Client: Which surface of the bacterial transcriptional activator HlyU does this nanobody cover?

The target sequence is: MSFLKSLFGGRKPAEDRPPAETGRIEHNGFVIIARPYKVGGEYQTAGLITREIGGVLREHGFVRAERHGTLEAAGDYSLTKGRQIVDQLGERLFD

The starting nanobody is: EVQLVESGGGLVQPGGSLRLSCAASGRTSTIRDMAWYRQAPGKGRELVAGITSGGSTIYADSVKGRFTISRDNAKNTLYLQMNSLRPEDTAVYYCVAITVRIGPGSYPGFNRHIYWGQGTLVTVSS

Backbone model:
Amino acid sequence: MSFLKSLFGGRKPAEDRPPAETGRIEHNGFVIIARPYKVGGEYQTAGLITREIGGVLREHGFVRAERHGTLEAAGDYSLTKGRQIVDQLGERLFD
Amino acid sequence: EVQLVESGGGLVQPGGSLRLSCAASGRTSTIRDMAWYRQAPGKGRELVAGITSGGSTIYADSVKGRFTISRDNAKNTLYLQMNSLRPEDTAVYYCVAITVRIGPGSYPGFNRHIYWGQGTLVTVSS
């Protein structure tokens, strides 16, 4: 999905919707959002980390190789990976 | 970082024309998409027009046929040609740029940042 479309209010709802958010946490001043997606009967680990710094909204999207049999498991794992990224990189994750 | 500076706003009579410019500087090679938003007094910001790096455009229904967005990637400049202006077009117009880069770390991610200019005032009045 083009980032332009989400900024411009998107296209038609079915074509413009990102993967459903399954969970959201705040960790060390960052917002971590799980948004796993279905691939071949499984769910891919994926998420988004956001923070507004210096008046600029910054977003880091991530995908991991791990797949899970349920949406809930993928969501929980995605939040865990998001925390690890924040712990490892801090604000430099937006570099 | 990316810096955006708008110019070309001013006072114009109904039916008139203005051309807005937005000069981008800094890490401009990371810019993917650009847009114009506007904010009328007492209202929220609304999309006016957007353009991708490949030249695809979208427009708010209220400006279709009257406004034209364009960009000059070599000059890192975004334009908005506004024709047949109406009093309801009165607003502060903001330039917006979206950057995309591959993020750091042992596993690749991508980073998306949204930059806004300071705005330029357009007043359409007798």

Consultant: It covers a stretch of strand with the loop that follows, a hydrophobic segment near the N-terminus, and the C-terminal end. All structures and outcomes here are predictions, untested by experiment. Numbering runs sequentially along each chain, without an antibody scheme.

Client: What does I114→T do in the nanobody's CDR3?

Consultant: Predicted affinity rises sharply, making this the current lead. Threonine keeps the backbone hydrogen bond to target L57 but gives up isoleucine's packing there, and binder H113 loses contact with target V56. These losses don't explain the gain.

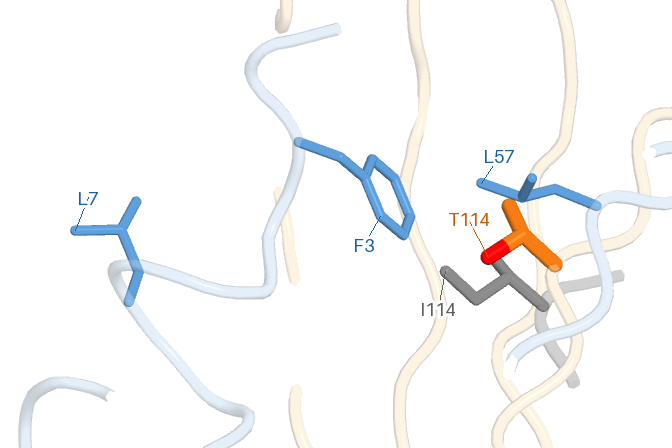
I114→T beside target F3, L7 and L57, with the old side chain gray, the new one orange and the target's residues blue. These views use one predicted model apiece and draw its polar contacts as dashes; the text goes by what most predictions agree on, which may be fewer bonds.

Client: And R32→T in CDR1 with N111→V in CDR3?

Consultant: The pair ranks worse and is dropped. Position 32 has no stable contact either way. Valine still touches target F94 but loses asparagine's hydrogen bonds to target H60 and the backbone of L93, F94 and D95. Binder H113 also loses its packing against F94. The missing bonds are the likely cause, though neither substitution is isolated.

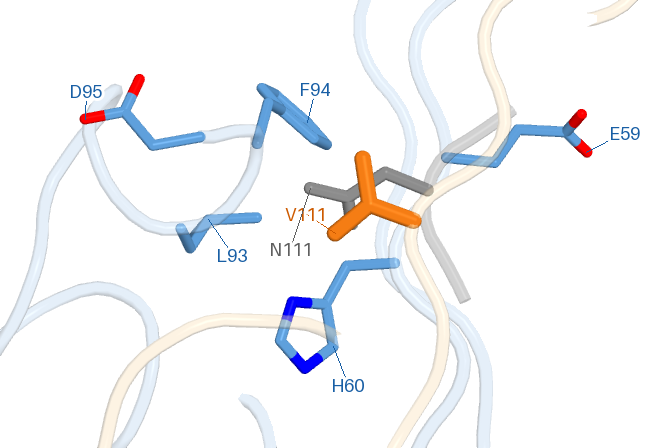
N111→V with target E59, H60, L93, F94 and D95.

Client: What about G103→L in CDR3?

Consultant: It is predicted to impair binding severely. Glycine has no lasting target contact, yet with leucine the nanobody cannot be placed reliably. The loop may need glycine's flexibility.

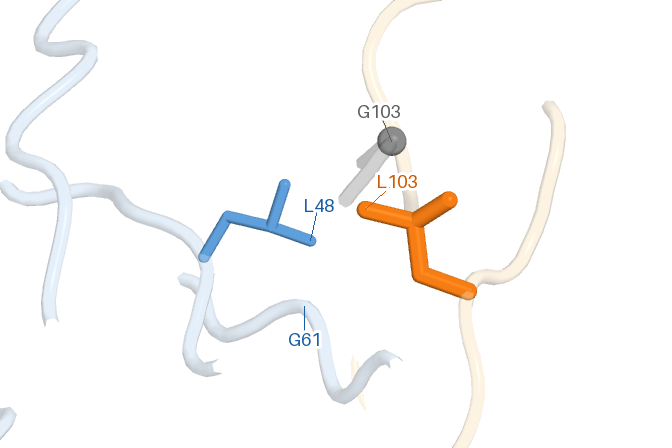
G103→L, overlaid near target L48 and G61.

Client: How does I58→A in CDR2 fare?

Consultant: It ranks far worse. Isoleucine rests against target L7 and F8, while the alanine variant has no dependable binding mode. A methyl group is probably too small to cover that hydrophobic pair.

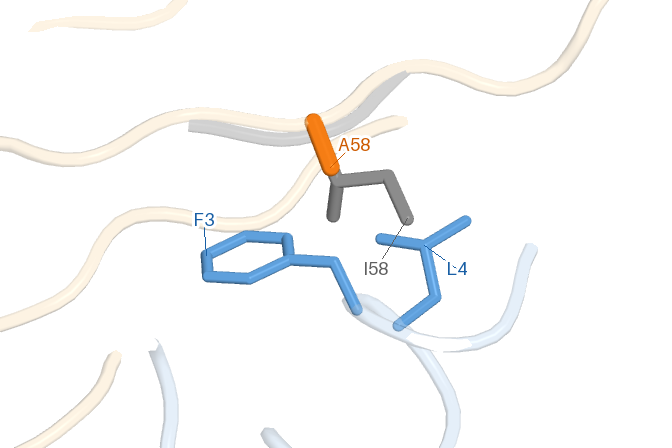
I58→A, overlaid near target F3 and L4.

Client: And T52→D, in the same loop?

Consultant: Predicted affinity falls steeply. Threonine lies against target F8, and with aspartate the docking becomes uncertain. A charge beside that nonpolar ring may be costly.

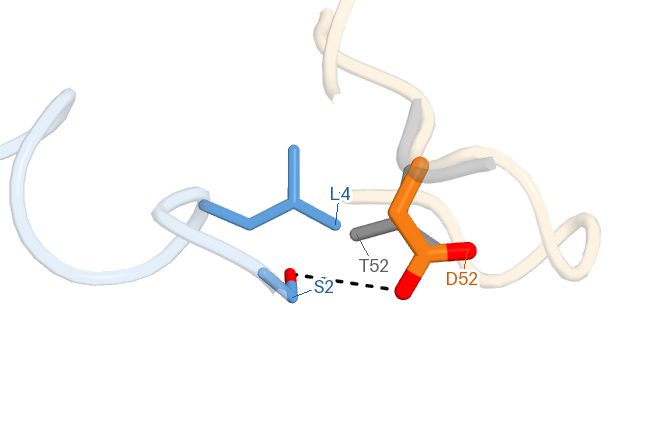
T52→D, overlaid near target S2 and L4.

Client: What happens with I98→P in CDR3?

Consultant: This variant ranks far worse. Isoleucine contacts target F3, whereas proline leaves the complex poorly defined. Proline restricts the backbone and removes an amide hydrogen, which could distort the loop's base.

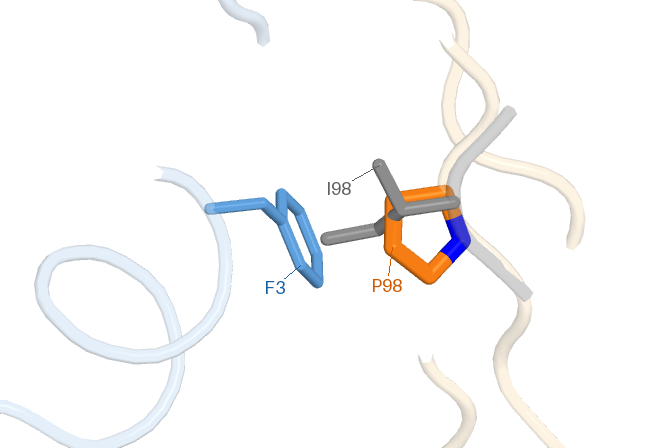
I98→P, overlaid near target F3.

Client: And F110→N, further along CDR3?

Consultant: Predicted binding is greatly impaired. F110 forms a backbone hydrogen bond with target G61. Asparagine could in principle do the same, yet no reliable complex emerges, so the ring may help shape the loop.

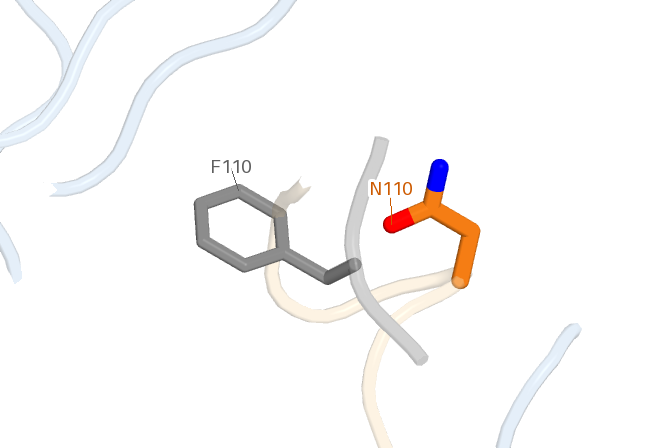
An overlay of F110→N, with no target residue near enough to draw.

Client: What does V96→F do at the base of CDR3?

Consultant: It ranks far worse. Valine's contact with target F3 disappears and the nanobody shifts. Binder L47 now meets target F8, but binder H113 loses its hydrogen bond to the backbone of target F94. The ring seems too bulky here.

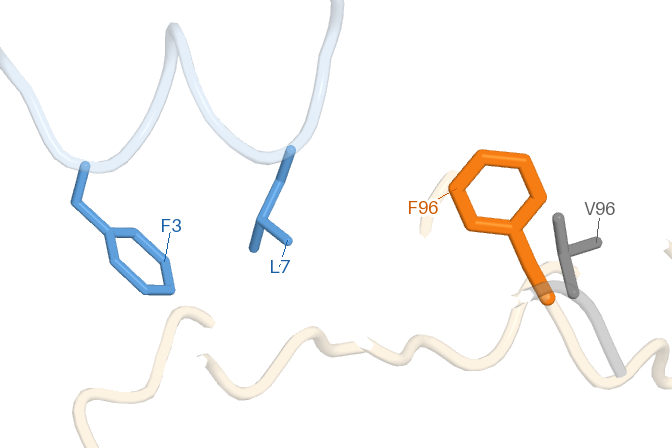
V96→F with target F3 and L7.

Client: How about G105→S in CDR3?

Consultant: Predicted affinity drops sharply. This glycine has no stable target contact, but serine leaves the nanobody's placement in doubt. Perhaps the loop turns through backbone angles that favor glycine.

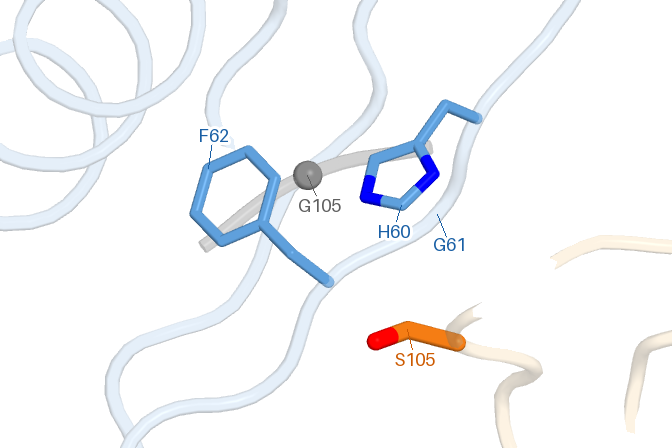
G105→S, overlaid near target H60, G61 and F62.

Client: And nearby Y107→D?

Consultant: The variant ranks far worse. Tyrosine lies against target R64. Although aspartate might pair with arginine, no trustworthy arrangement results, suggesting that the broad ring serves better than an opposite charge.

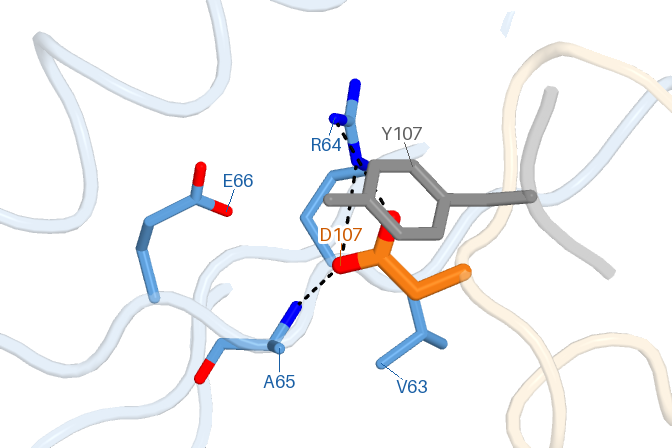
Y107→D with target V63, R64, A65 and E66.

Client: What if CDR3 takes both F110→W and H113→N?

Consultant: Together they are predicted to impair binding greatly. Tryptophan keeps the backbone bond to target G61 and adds packing against target L48 and G61 as the nanobody shifts. Asparagine retains target R58 but loses histidine's packing and hydrogen bond with target F94. Either substitution could be responsible, and added contacts clearly guarantee nothing.

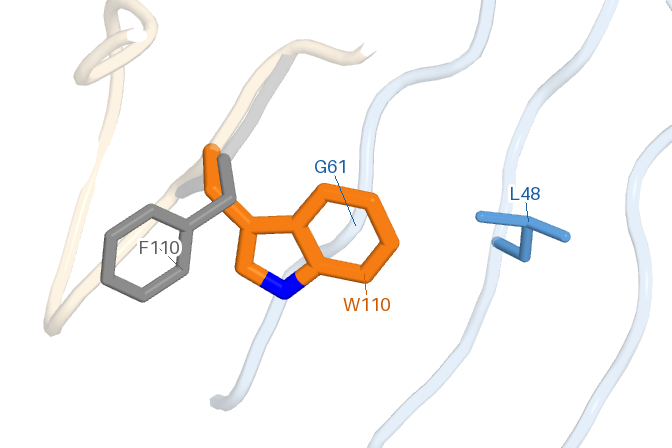
F110→W with target L48 and G61.

Client: And N111→F with Y115→M, also in CDR3?

Consultant: Predicted affinity falls a long way. In the current lead, N111 bonds to target H60 and the C-terminal backbone, and Y115 touches target V56. The variant cannot be docked with confidence. Phenylalanine's inability to make those side-chain bonds is a plausible cause, but methionine may contribute.

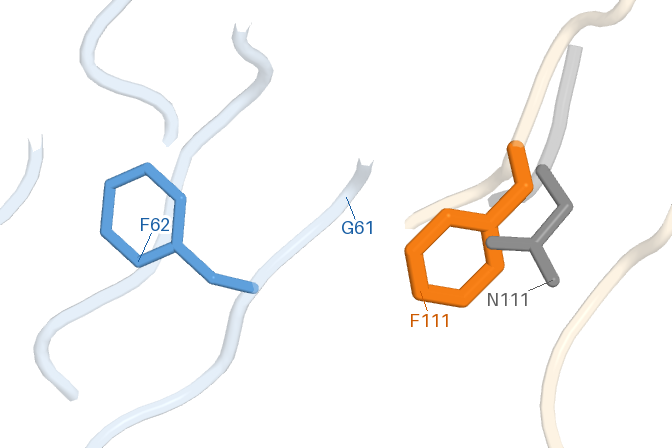
N111→F, overlaid near target G61 and F62.

Client: What about V100→L with G109→S in that loop?

Consultant: The pair ranks better and joins T114 in the current lead. Position 100 has no stable contact before or after. G109 only grazes target H60 and G61, whereas serine settles against target F62, and binder F110 gains packing against target G61. A closer fit along the strand may explain the gain, though neither substitution can take sole credit.

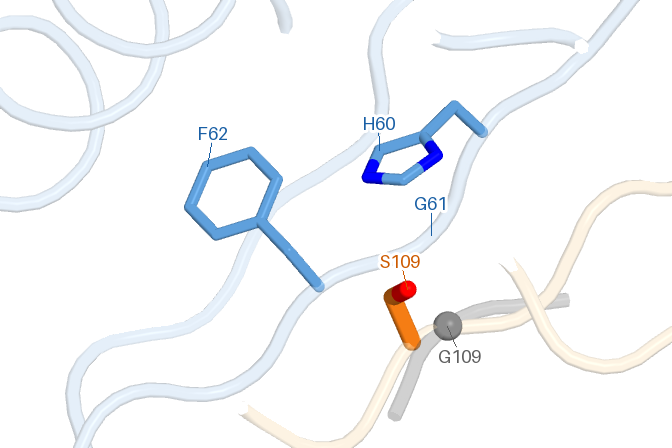
G109→S with target H60, G61 and F62.

Client: How does P104→S in CDR3 compare?

Consultant: It ranks far worse. Proline sits against target L93, and with serine the binding mode is unresolved. Proline probably supplies both a nonpolar surface and useful rigidity.

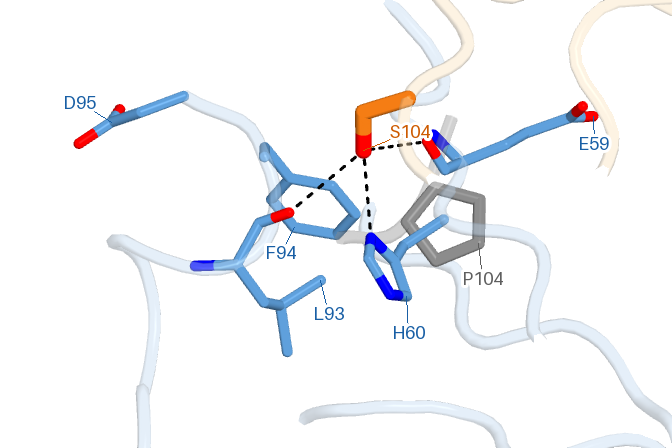
P104→S, overlaid near target E59, H60, L93, F94 and D95.

Client: And F110→H?

Consultant: It is predicted to improve binding and is carried forward. Histidine keeps the backbone bond to target G61 but loses the packing there, and the nanobody shifts. The contacts don't explain the improvement. Given the asparagine and tryptophan variants, a modestly sized aromatic ring may fit best, though tryptophan appears only in a pair.

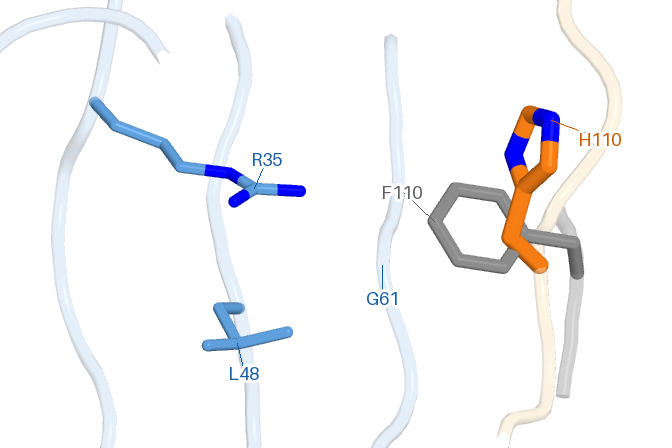
F110→H with target R35, L48 and G61.

Client: What does H113→I do in CDR3?

Consultant: Predicted affinity falls sharply. Isoleucine still meets target R58, but both the packing against target F94 and the hydrogen bond to its backbone vanish. Hydrophobic bulk apparently cannot replace a polar ring here.

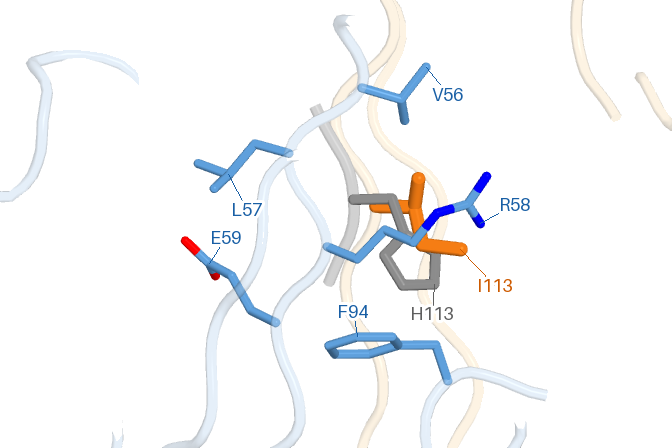
H113→I with target V56, L57, R58, E59 and F94.

Client: And I58→S in CDR2 with I98→R in CDR3?

Consultant: That variant ranks far worse. In the current lead, I58 touches target L7, while I98 no longer has a stable contact. With both replaced, the interface is uncertain. Polar side chains may suit this hydrophobic region poorly, but the two effects cannot be separated.

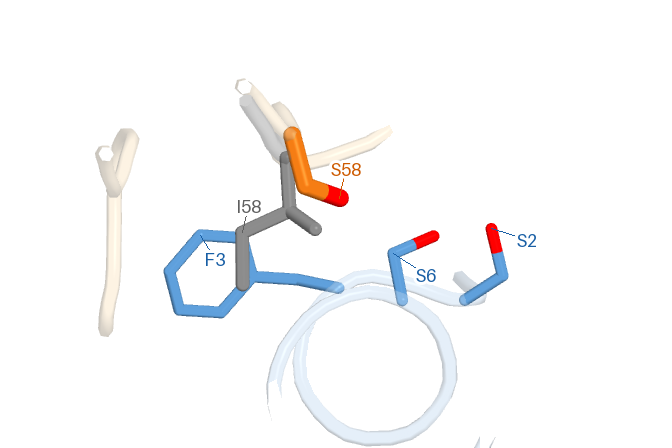
I58→S, overlaid near target S2, F3 and S6.

Client: What about P108→Q in CDR3?

Consultant: It is predicted to impair binding heavily. Proline only brushes target G61, glutamine holds no contact, and binder Y37 gains one with target F8. Such small changes don't account for the drop; proline may brace the loop.

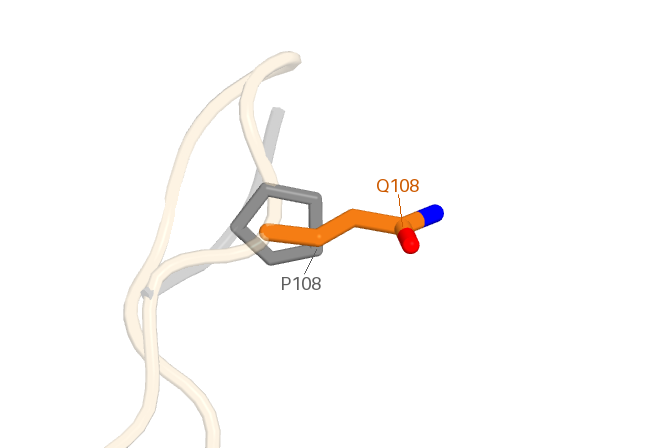
P108→Q, with no target residue near enough to draw.

Client: And H113→N on its own?

Consultant: It ranks worse than the current lead. Like isoleucine, asparagine keeps target R58 and loses both interactions with target F94. Polarity alone seems insufficient without histidine's shape and reach.

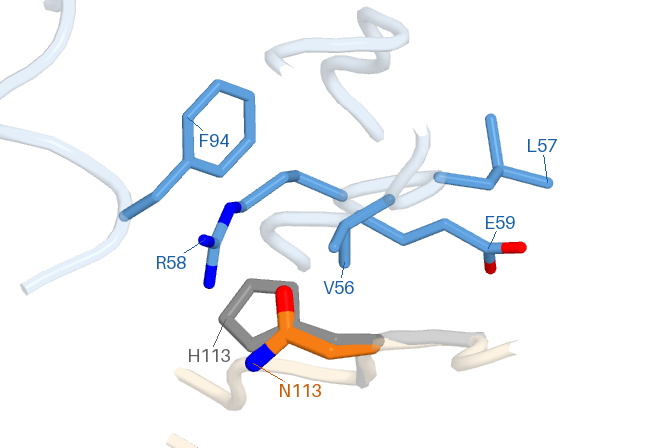
H113→N with target V56, L57, R58, E59 and F94.

Client: Which design ranks best overall?

Consultant: The one carrying V100→L, G109→S, F110→H and I114→T. It ranks far better than the start, with a confidently predicted interface.

Its sequence is: EVQLVESGGGLVQPGGSLRLSCAASGRTSTIRDMAWYRQAPGKGRELVAGITSGGSTIYADSVKGRFTISRDNAKNTLYLQMNSLRPEDTAVYYCVAITLRIGPGSYPSHNRHTYWGQGTLVTVSS

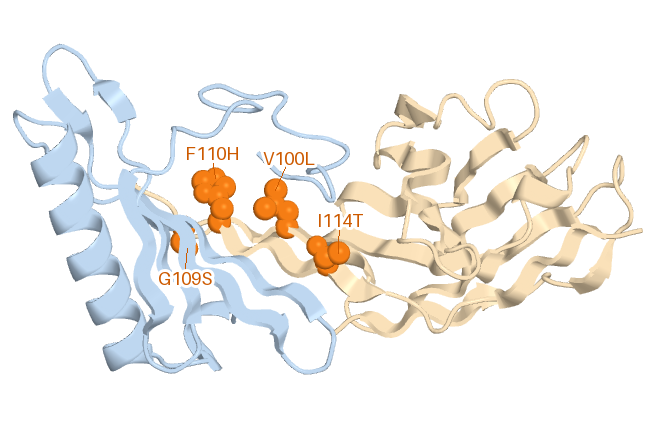
The whole final complex, with the target pale blue, the binder pale orange and side chains that differ from the start as orange spheres.

Client: So what does this target want from a binder?

Consultant: The predictions favor a CDR3 that pairs with the target strand, with binder H110, R112 and T114 making backbone hydrogen bonds to target G61, E59 and L57. Histidine is preferred at 110 and threonine over isoleucine at 114, alongside the L100 and S109 pair. Salt bridges join binder R112 to target E59 and binder E1 to target R58.

They also favor hydrogen-bonding side chains, N111 and H113, against the target's C-terminal end, an aromatic Y107 over target V63 to A65, and a sizeable hydrophobic I58 at target L7. They argue against aspartate at binder positions 52 and 107, a bulky ring at 96 and proline at 98. They likewise disfavor replacing G103, P104, G105 or P108, which probably shape the loop despite making little contact with the target.